A nanobody against the strand surface and flanking loops of Cas2

The surface this nanobody covers is a patch of β-strands flanked by loops, one rich in glutamate and another in proline. Along the strands, aliphatic side chains lie beside polar and acidic ones. The target is the CRISPR-associated protein Cas2 from Campylobacterales.

Target sequence: MENIELVVILDVENLKDKEKFEKHLKKEGFNIVPEEEFVYTGISSTTTFSTKAYILEVFKKGLQKTEFDSCNMVFLLNETPYPPYIYDKTTNDFEEVK

Starting nanobody: EVQLVESGGGLVQPGRSLTLSCAASGFTVIWYRMGWYRQAPGKQRELVAAILATRPRYADSVKGRFTISRDNAKNSIYLQMNSLRPEDTALYYCARTLSVRSDSPNAVWGQGTQVTVSS

Numbering is sequential along each chain and follows no antibody scheme. All structures and effects described here come from computational prediction, not measurement.

In the starting model, the binder's first recognition loop, CDR1, rests on target Leu76, Pro81 and Pro83. CDR2 lies across the strands at target Asp11, Asn72 and Val74, while CDR3 gathers around target Glu36 in the acidic loop. Each round mutates the working design, the best variant so far, and is judged against it.

In silico, the first round's R33D/L52D should sharply lower affinity for the target. Binder Arg33 originally hydrogen-bonds to the backbone of target Leu10, and binder Leu52 lies against target Asp11, Asn72 and Val74. The variant cannot be placed reliably. Carboxylates near Asp11 plausibly bring repulsion as well as lost packing, but their effects cannot be separated.

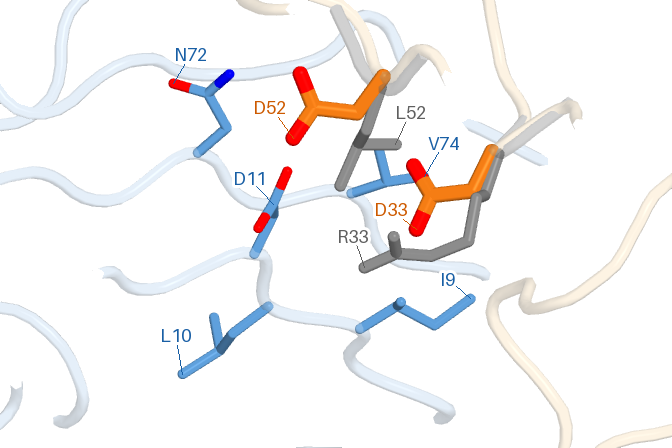
R33D/L52D laid onto the earlier pose, with old side chains gray, new ones orange, and target Ile9, Leu10, Asp11, Asn72 and Val74 blue. In every panel, a dashed line is a polar contact in that particular model; the text counts only contacts that most of the models share.

With W31I in round two, predicted affinity holds. The binder's tryptophan spans target Pro81 and Pro83, whereas isoleucine reaches only Pro81. Elsewhere, binder Thr54 gains packing with target Ile86, and binder Ser99 a backbone hydrogen bond to target Glu36, perhaps offsetting the loss. The starting sequence remains the working design.

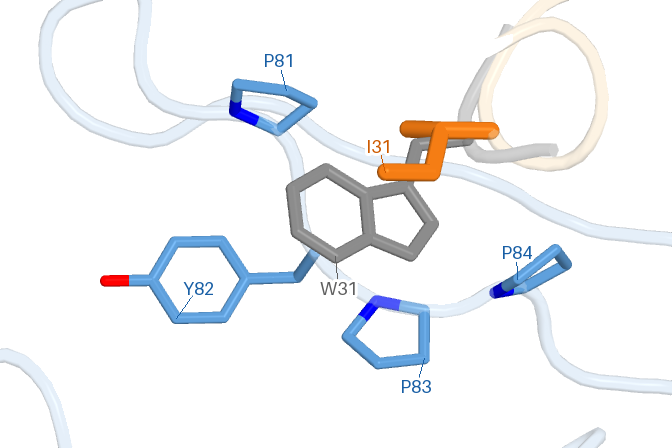
W31I beside target Pro81, Tyr82, Pro83 and Pro84.

Round three, R101Y, seems to hurt modelled binding. Binder Arg101 in CDR3 hydrogen-bonds to the backbone of target Glu35 and leans on Glu36. The tyrosine variant has no dependable pose, but a flexible cation probably suits this acidic loop better than a neutral ring does. Arginine stays.

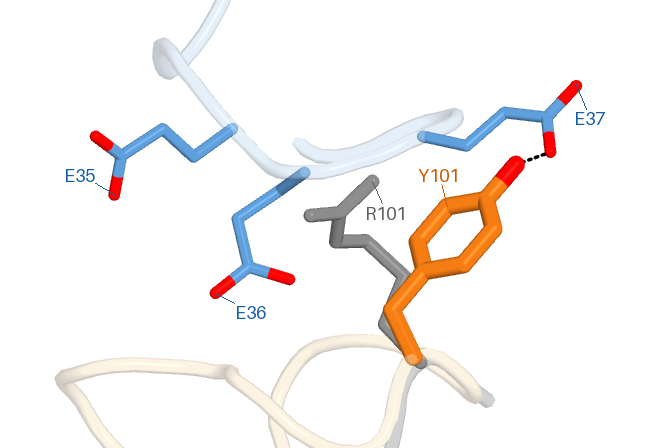
R101Y beside target Glu35, Glu36 and Glu37.

By computation, W31V in round four should leave affinity about the same, and it is not kept. Valine retains target Pro81 and gives up Pro83. The gains seen with isoleucine recur, although binder Tyr32 loses touch with Pro81. A large aromatic side chain thus appears dispensable at binder position 31.

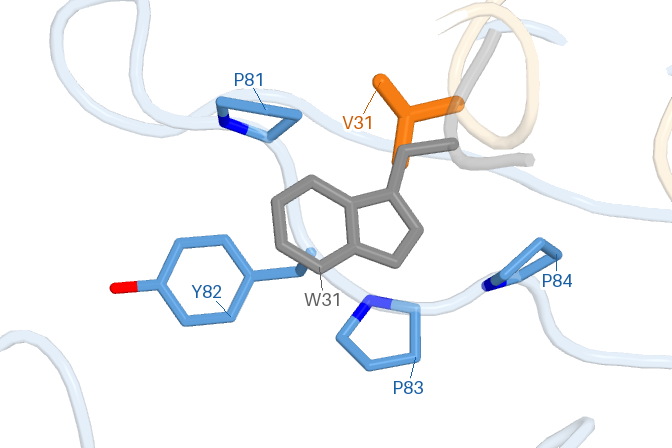
W31V beside the target loop from Pro81 to Pro84.

After R33Y in round five, expected affinity is essentially unchanged. The binder exchanges its hydrogen bond to the backbone of target Leu10 for a hydrogen bond and packing with target Asp11. Both side chains are large hydrogen-bond donors, which may explain the even trade. The working design keeps Arg33.

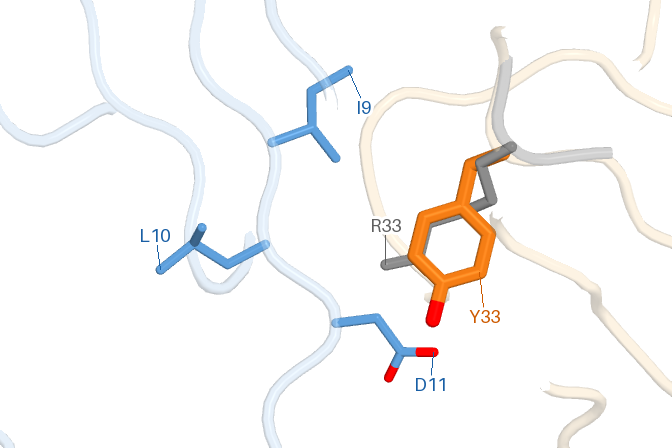
R33Y with target Ile9, Leu10 and Asp11.

Round six, L52V/R55G, appears to weaken predicted binding and is set aside. Binder Arg55 forms salt bridges with target Asp11 and Glu13 and hydrogen bonds to Ser70 and the Asp11 backbone. Glycine removes that side chain, while valine shortens binder Leu52 where it meets the strands. Either could matter, and the variant's placement is too uncertain to say more.

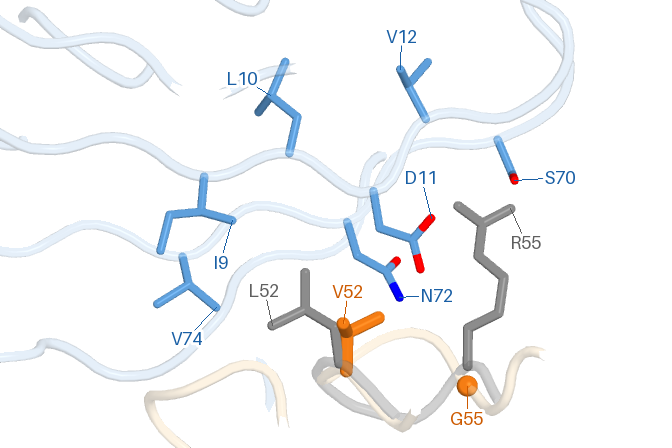
L52V/R55G laid onto the earlier pose, near target Asp11, Ser70, Asn72 and Val74.

In the model, round seven's L98V/S99E should lower affinity greatly, and it too is dropped. Binder Leu98 nestles against target Ile9, Glu36 and Val39, and binder Ser99 hydrogen-bonds to Glu36. No trustworthy pose emerges for the variant. Reduced hydrophobic reach and a new carboxylate beside target Glu36 and Glu37 are both plausible costs.

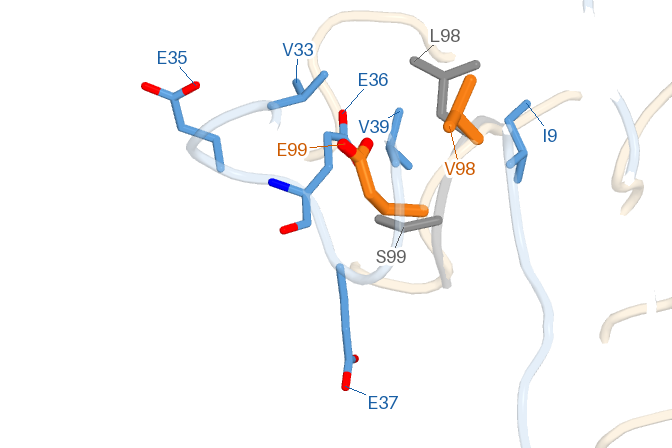
L98V/S99E laid onto the earlier pose, near target Ile9, Glu36, Glu37 and Val39.

As a result of A53S/S99T in round eight, predicted affinity decreases. Binder Ala53 fits against target Asn72 and Pro84, where an added hydroxyl may be awkward to bury. Threonine keeps the hydroxyl of binder Ser99 but adds a branch near target Glu36. The new contacts are uncertain, neither mutation can be singled out, and both are discarded.

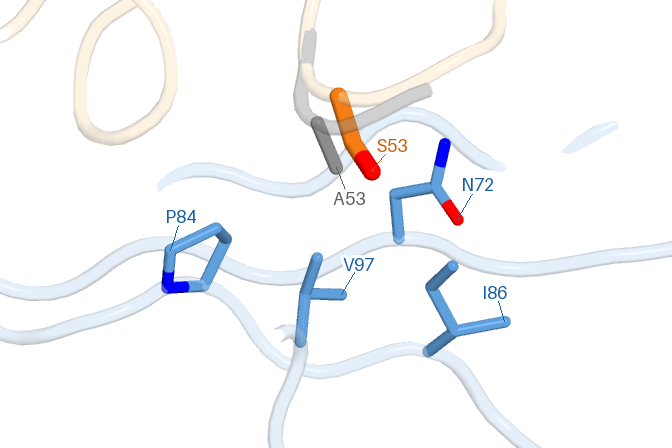
A53S among target Asn72, Pro84, Ile86 and Val97.

Round nine, A53Y/L98K, looks very damaging to computed binding. A bulky ring replaces the binder's methyl group beside target Asn72 and Pro84, and a charge replaces its leucine beside target Ile9 and Val39. Crowding and the cost of burying lysine are possible causes, though the model settles on no clear arrangement. The working design is unchanged.

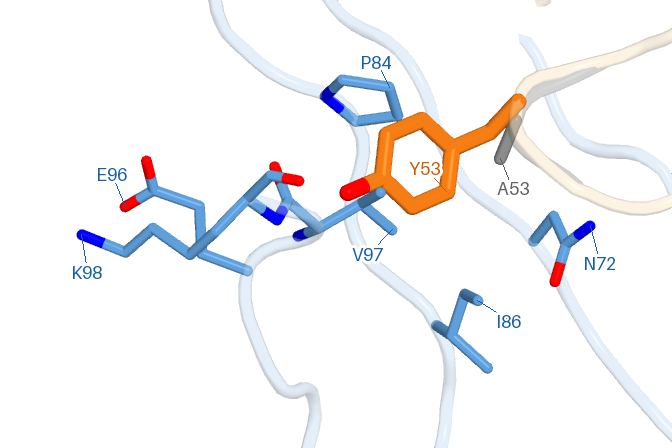
A53Y laid onto the earlier pose, near target Asn72, Pro84, Ile86 and Val97.

In silico, W31L/R55Q in round ten should raise affinity, and the pair enters the working design. Binder Leu31 keeps target Pro81 but not Pro83. Binder Gln55 only grazes target Asp11, Glu13, Ser70 and Asn72, forfeiting the arginine's salt bridges, while binder Thr54 gains packing with target Ile86. These contacts do not readily explain the gain, and neither mutation is tested alone.

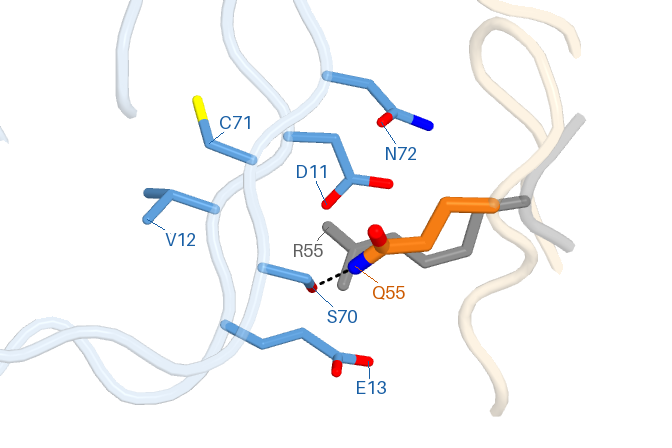
R55Q near target Asp11, Glu13, Ser70 and Asn72.

As a result of S99Y in round eleven, predicted affinity increases greatly. The binder's serine hydrogen-bonds to target Glu36 and the Glu37 backbone, whereas tyrosine lies across Val33, Glu36 and Val39. Covering these valines probably outweighs the lost bonds. The interface also shifts: binder Leu98 releases target Glu36 and Val39, and binder Arg33 loses its bond to target Leu10, while binder Leu52 reaches target Ile9 and binder Val100 gains a backbone hydrogen bond to Glu36. Tyr99 is carried forward.

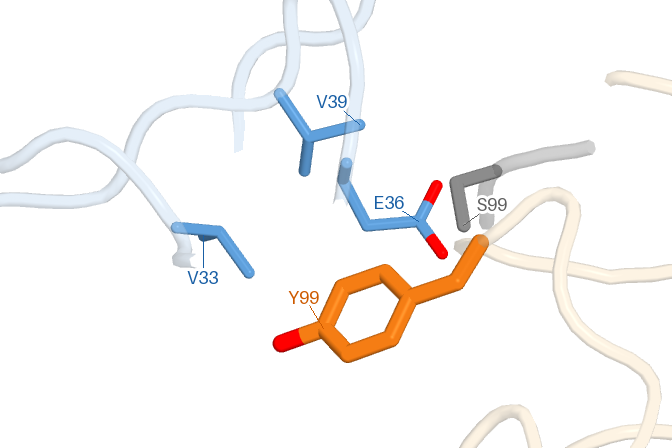
S99Y with target Val33, Glu36 and Val39, the old binder laid onto the new pose.

Round twelve, V100N, seems to hurt modelled binding severely. Binder residue 100 hydrogen-bonds to target Glu36 through its backbone, whether it carries valine or the more polar asparagine. The contacts leave the drop unexplained, and the mutation is not adopted.

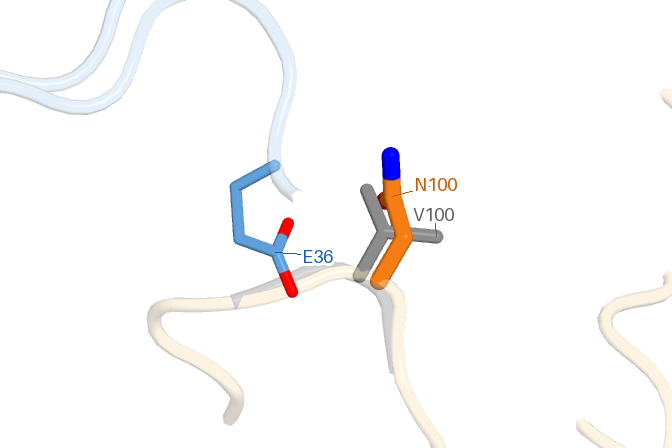
V100N beside target Glu36.

By computation, L31I/T54I in round thirteen should lower affinity steeply. Binder Leu31 touches target Pro81, and binder Thr54 hydrogen-bonds to target Asn72 while resting on Ile86. The variant has no reliable pose and is dropped. Isoleucine was tolerated earlier at position 31, so suspicion falls on the lost threonine hydroxyl, although this round does not isolate it.

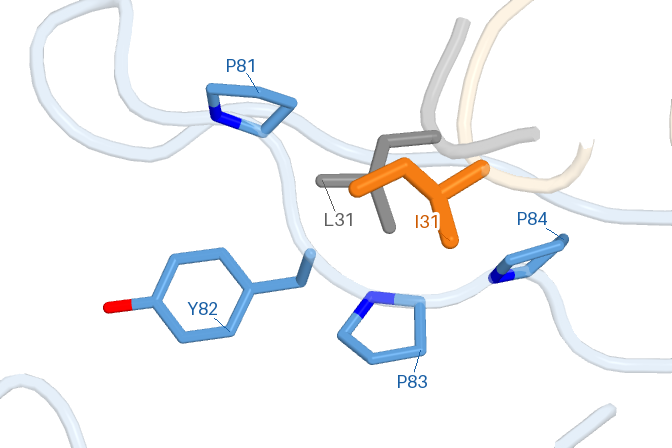
L31I beside target Pro81, Tyr82, Pro83 and Pro84.

With Y32F in round fourteen, expected affinity falls sharply. Either ring sits against target Pro81, and the only contact lost is elsewhere, in the packing of binder Arg101 against target Glu36. The hydroxyl seems to matter, but no direct contact shows why. The binder keeps Tyr32.

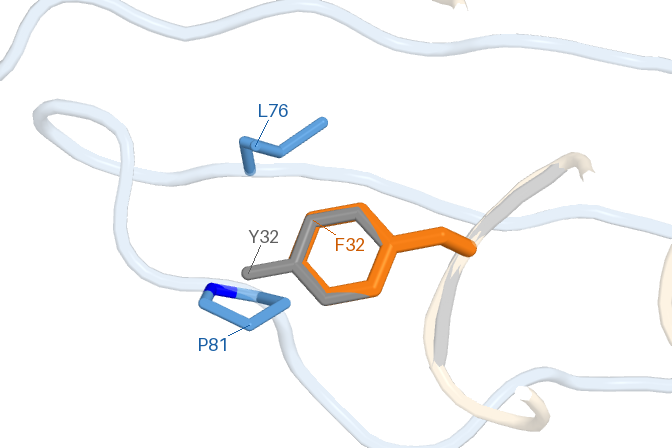
Y32F with target Leu76 and Pro81.

Round fifteen, V100D, appears to help predicted binding greatly and joins the working design. The backbone hydrogen bond to target Glu36 persists, now with a like charge close by, which would ordinarily be unfavorable. Meanwhile binder Leu52 gains packing with target Leu10, and binder Gln55 and Asn106 gain hydrogen bonds to target Glu13 and Glu79, respectively. Given how poorly asparagine fares, the charge may encourage a better seating of the whole binder, but the local contacts do not establish this.

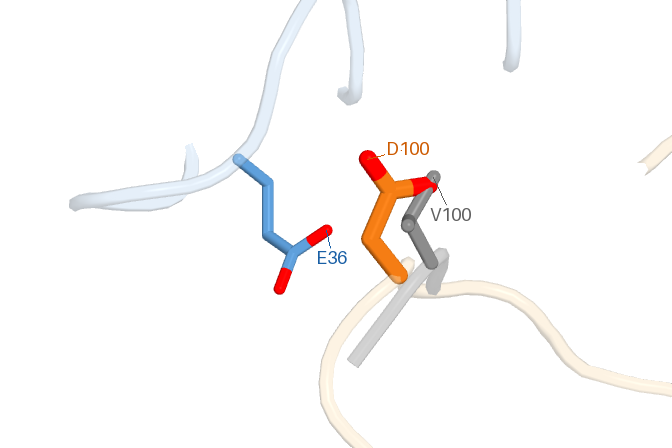
V100D beside target Glu36.

In silico, Y99G in round sixteen should lower affinity. Glycine loses target Val33 and scarcely reaches Glu36 and Val39. Binder Arg101 picks up target Glu35 but loses its salt bridge to Glu36, and the bond from binder Asn106 to target Glu79 disappears. This supports a packing role for the tyrosine, which is retained.

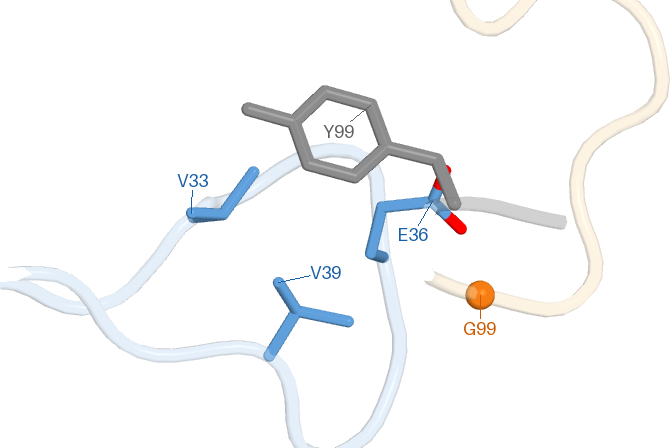
Y99G with target Val33, Glu36 and Val39.

The best design of the series carries W31L/R55Q/S99Y/V100D. Its predicted binding is far better than that of the start, and its interface is modelled with confidence.

Final nanobody: EVQLVESGGGLVQPGRSLTLSCAASGFTVILYRMGWYRQAPGKQRELVAAILATQPRYADSVKGRFTISRDNAKNSIYLQMNSLRPEDTALYYCARTLYDRSDSPNAVWGQGTQVTVSS

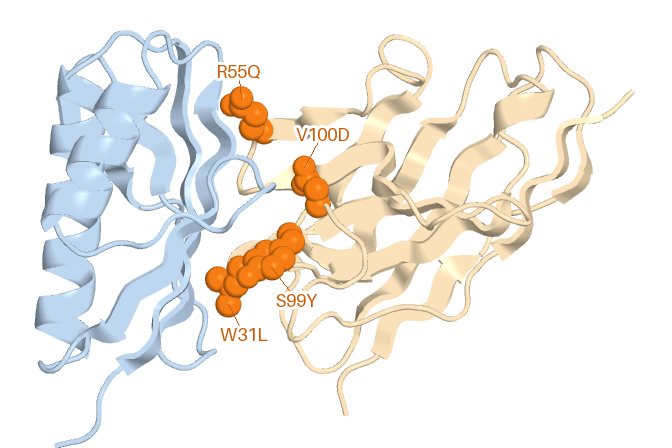
The whole final complex, with the target pale blue, the binder pale orange and the W31L/R55Q/S99Y/V100D side chains as orange spheres.

The predictions favor a binder that covers this target's hydrophobic spots and engages its acidic loop. In CDR3, that means leucine at 98 against target Ile9, tyrosine at 99 over target Val33 and Val39, and aspartate at 100 followed by arginine at 101 around target Glu36. In CDR2, they favor hydrophobic Leu52 on the strands, small Ala53, the Thr54 hydroxyl at target Asn72, and polar Gln55 at target Glu13, with binder Arg57, never varied, pairing with target Asp11. The preferences at binder positions 52 to 55 and 98 rest on paired mutations and are less certain. In CDR1, position 31 accepts several hydrophobic side chains against target Pro81, position 32 prefers tyrosine, and position 33 tolerates arginine or tyrosine.

The predictions disfavor phenylalanine at binder position 32, glycine at 99, asparagine at 100 and tyrosine at 101. Paired mutations also argue against acids at 33, 52 and 99, bulk at 53, isoleucine at 54, and a shorter or charged side chain at 98. Charge is best judged position by position, since the favored design gives up an arginine and gains an aspartate even against this acidic surface.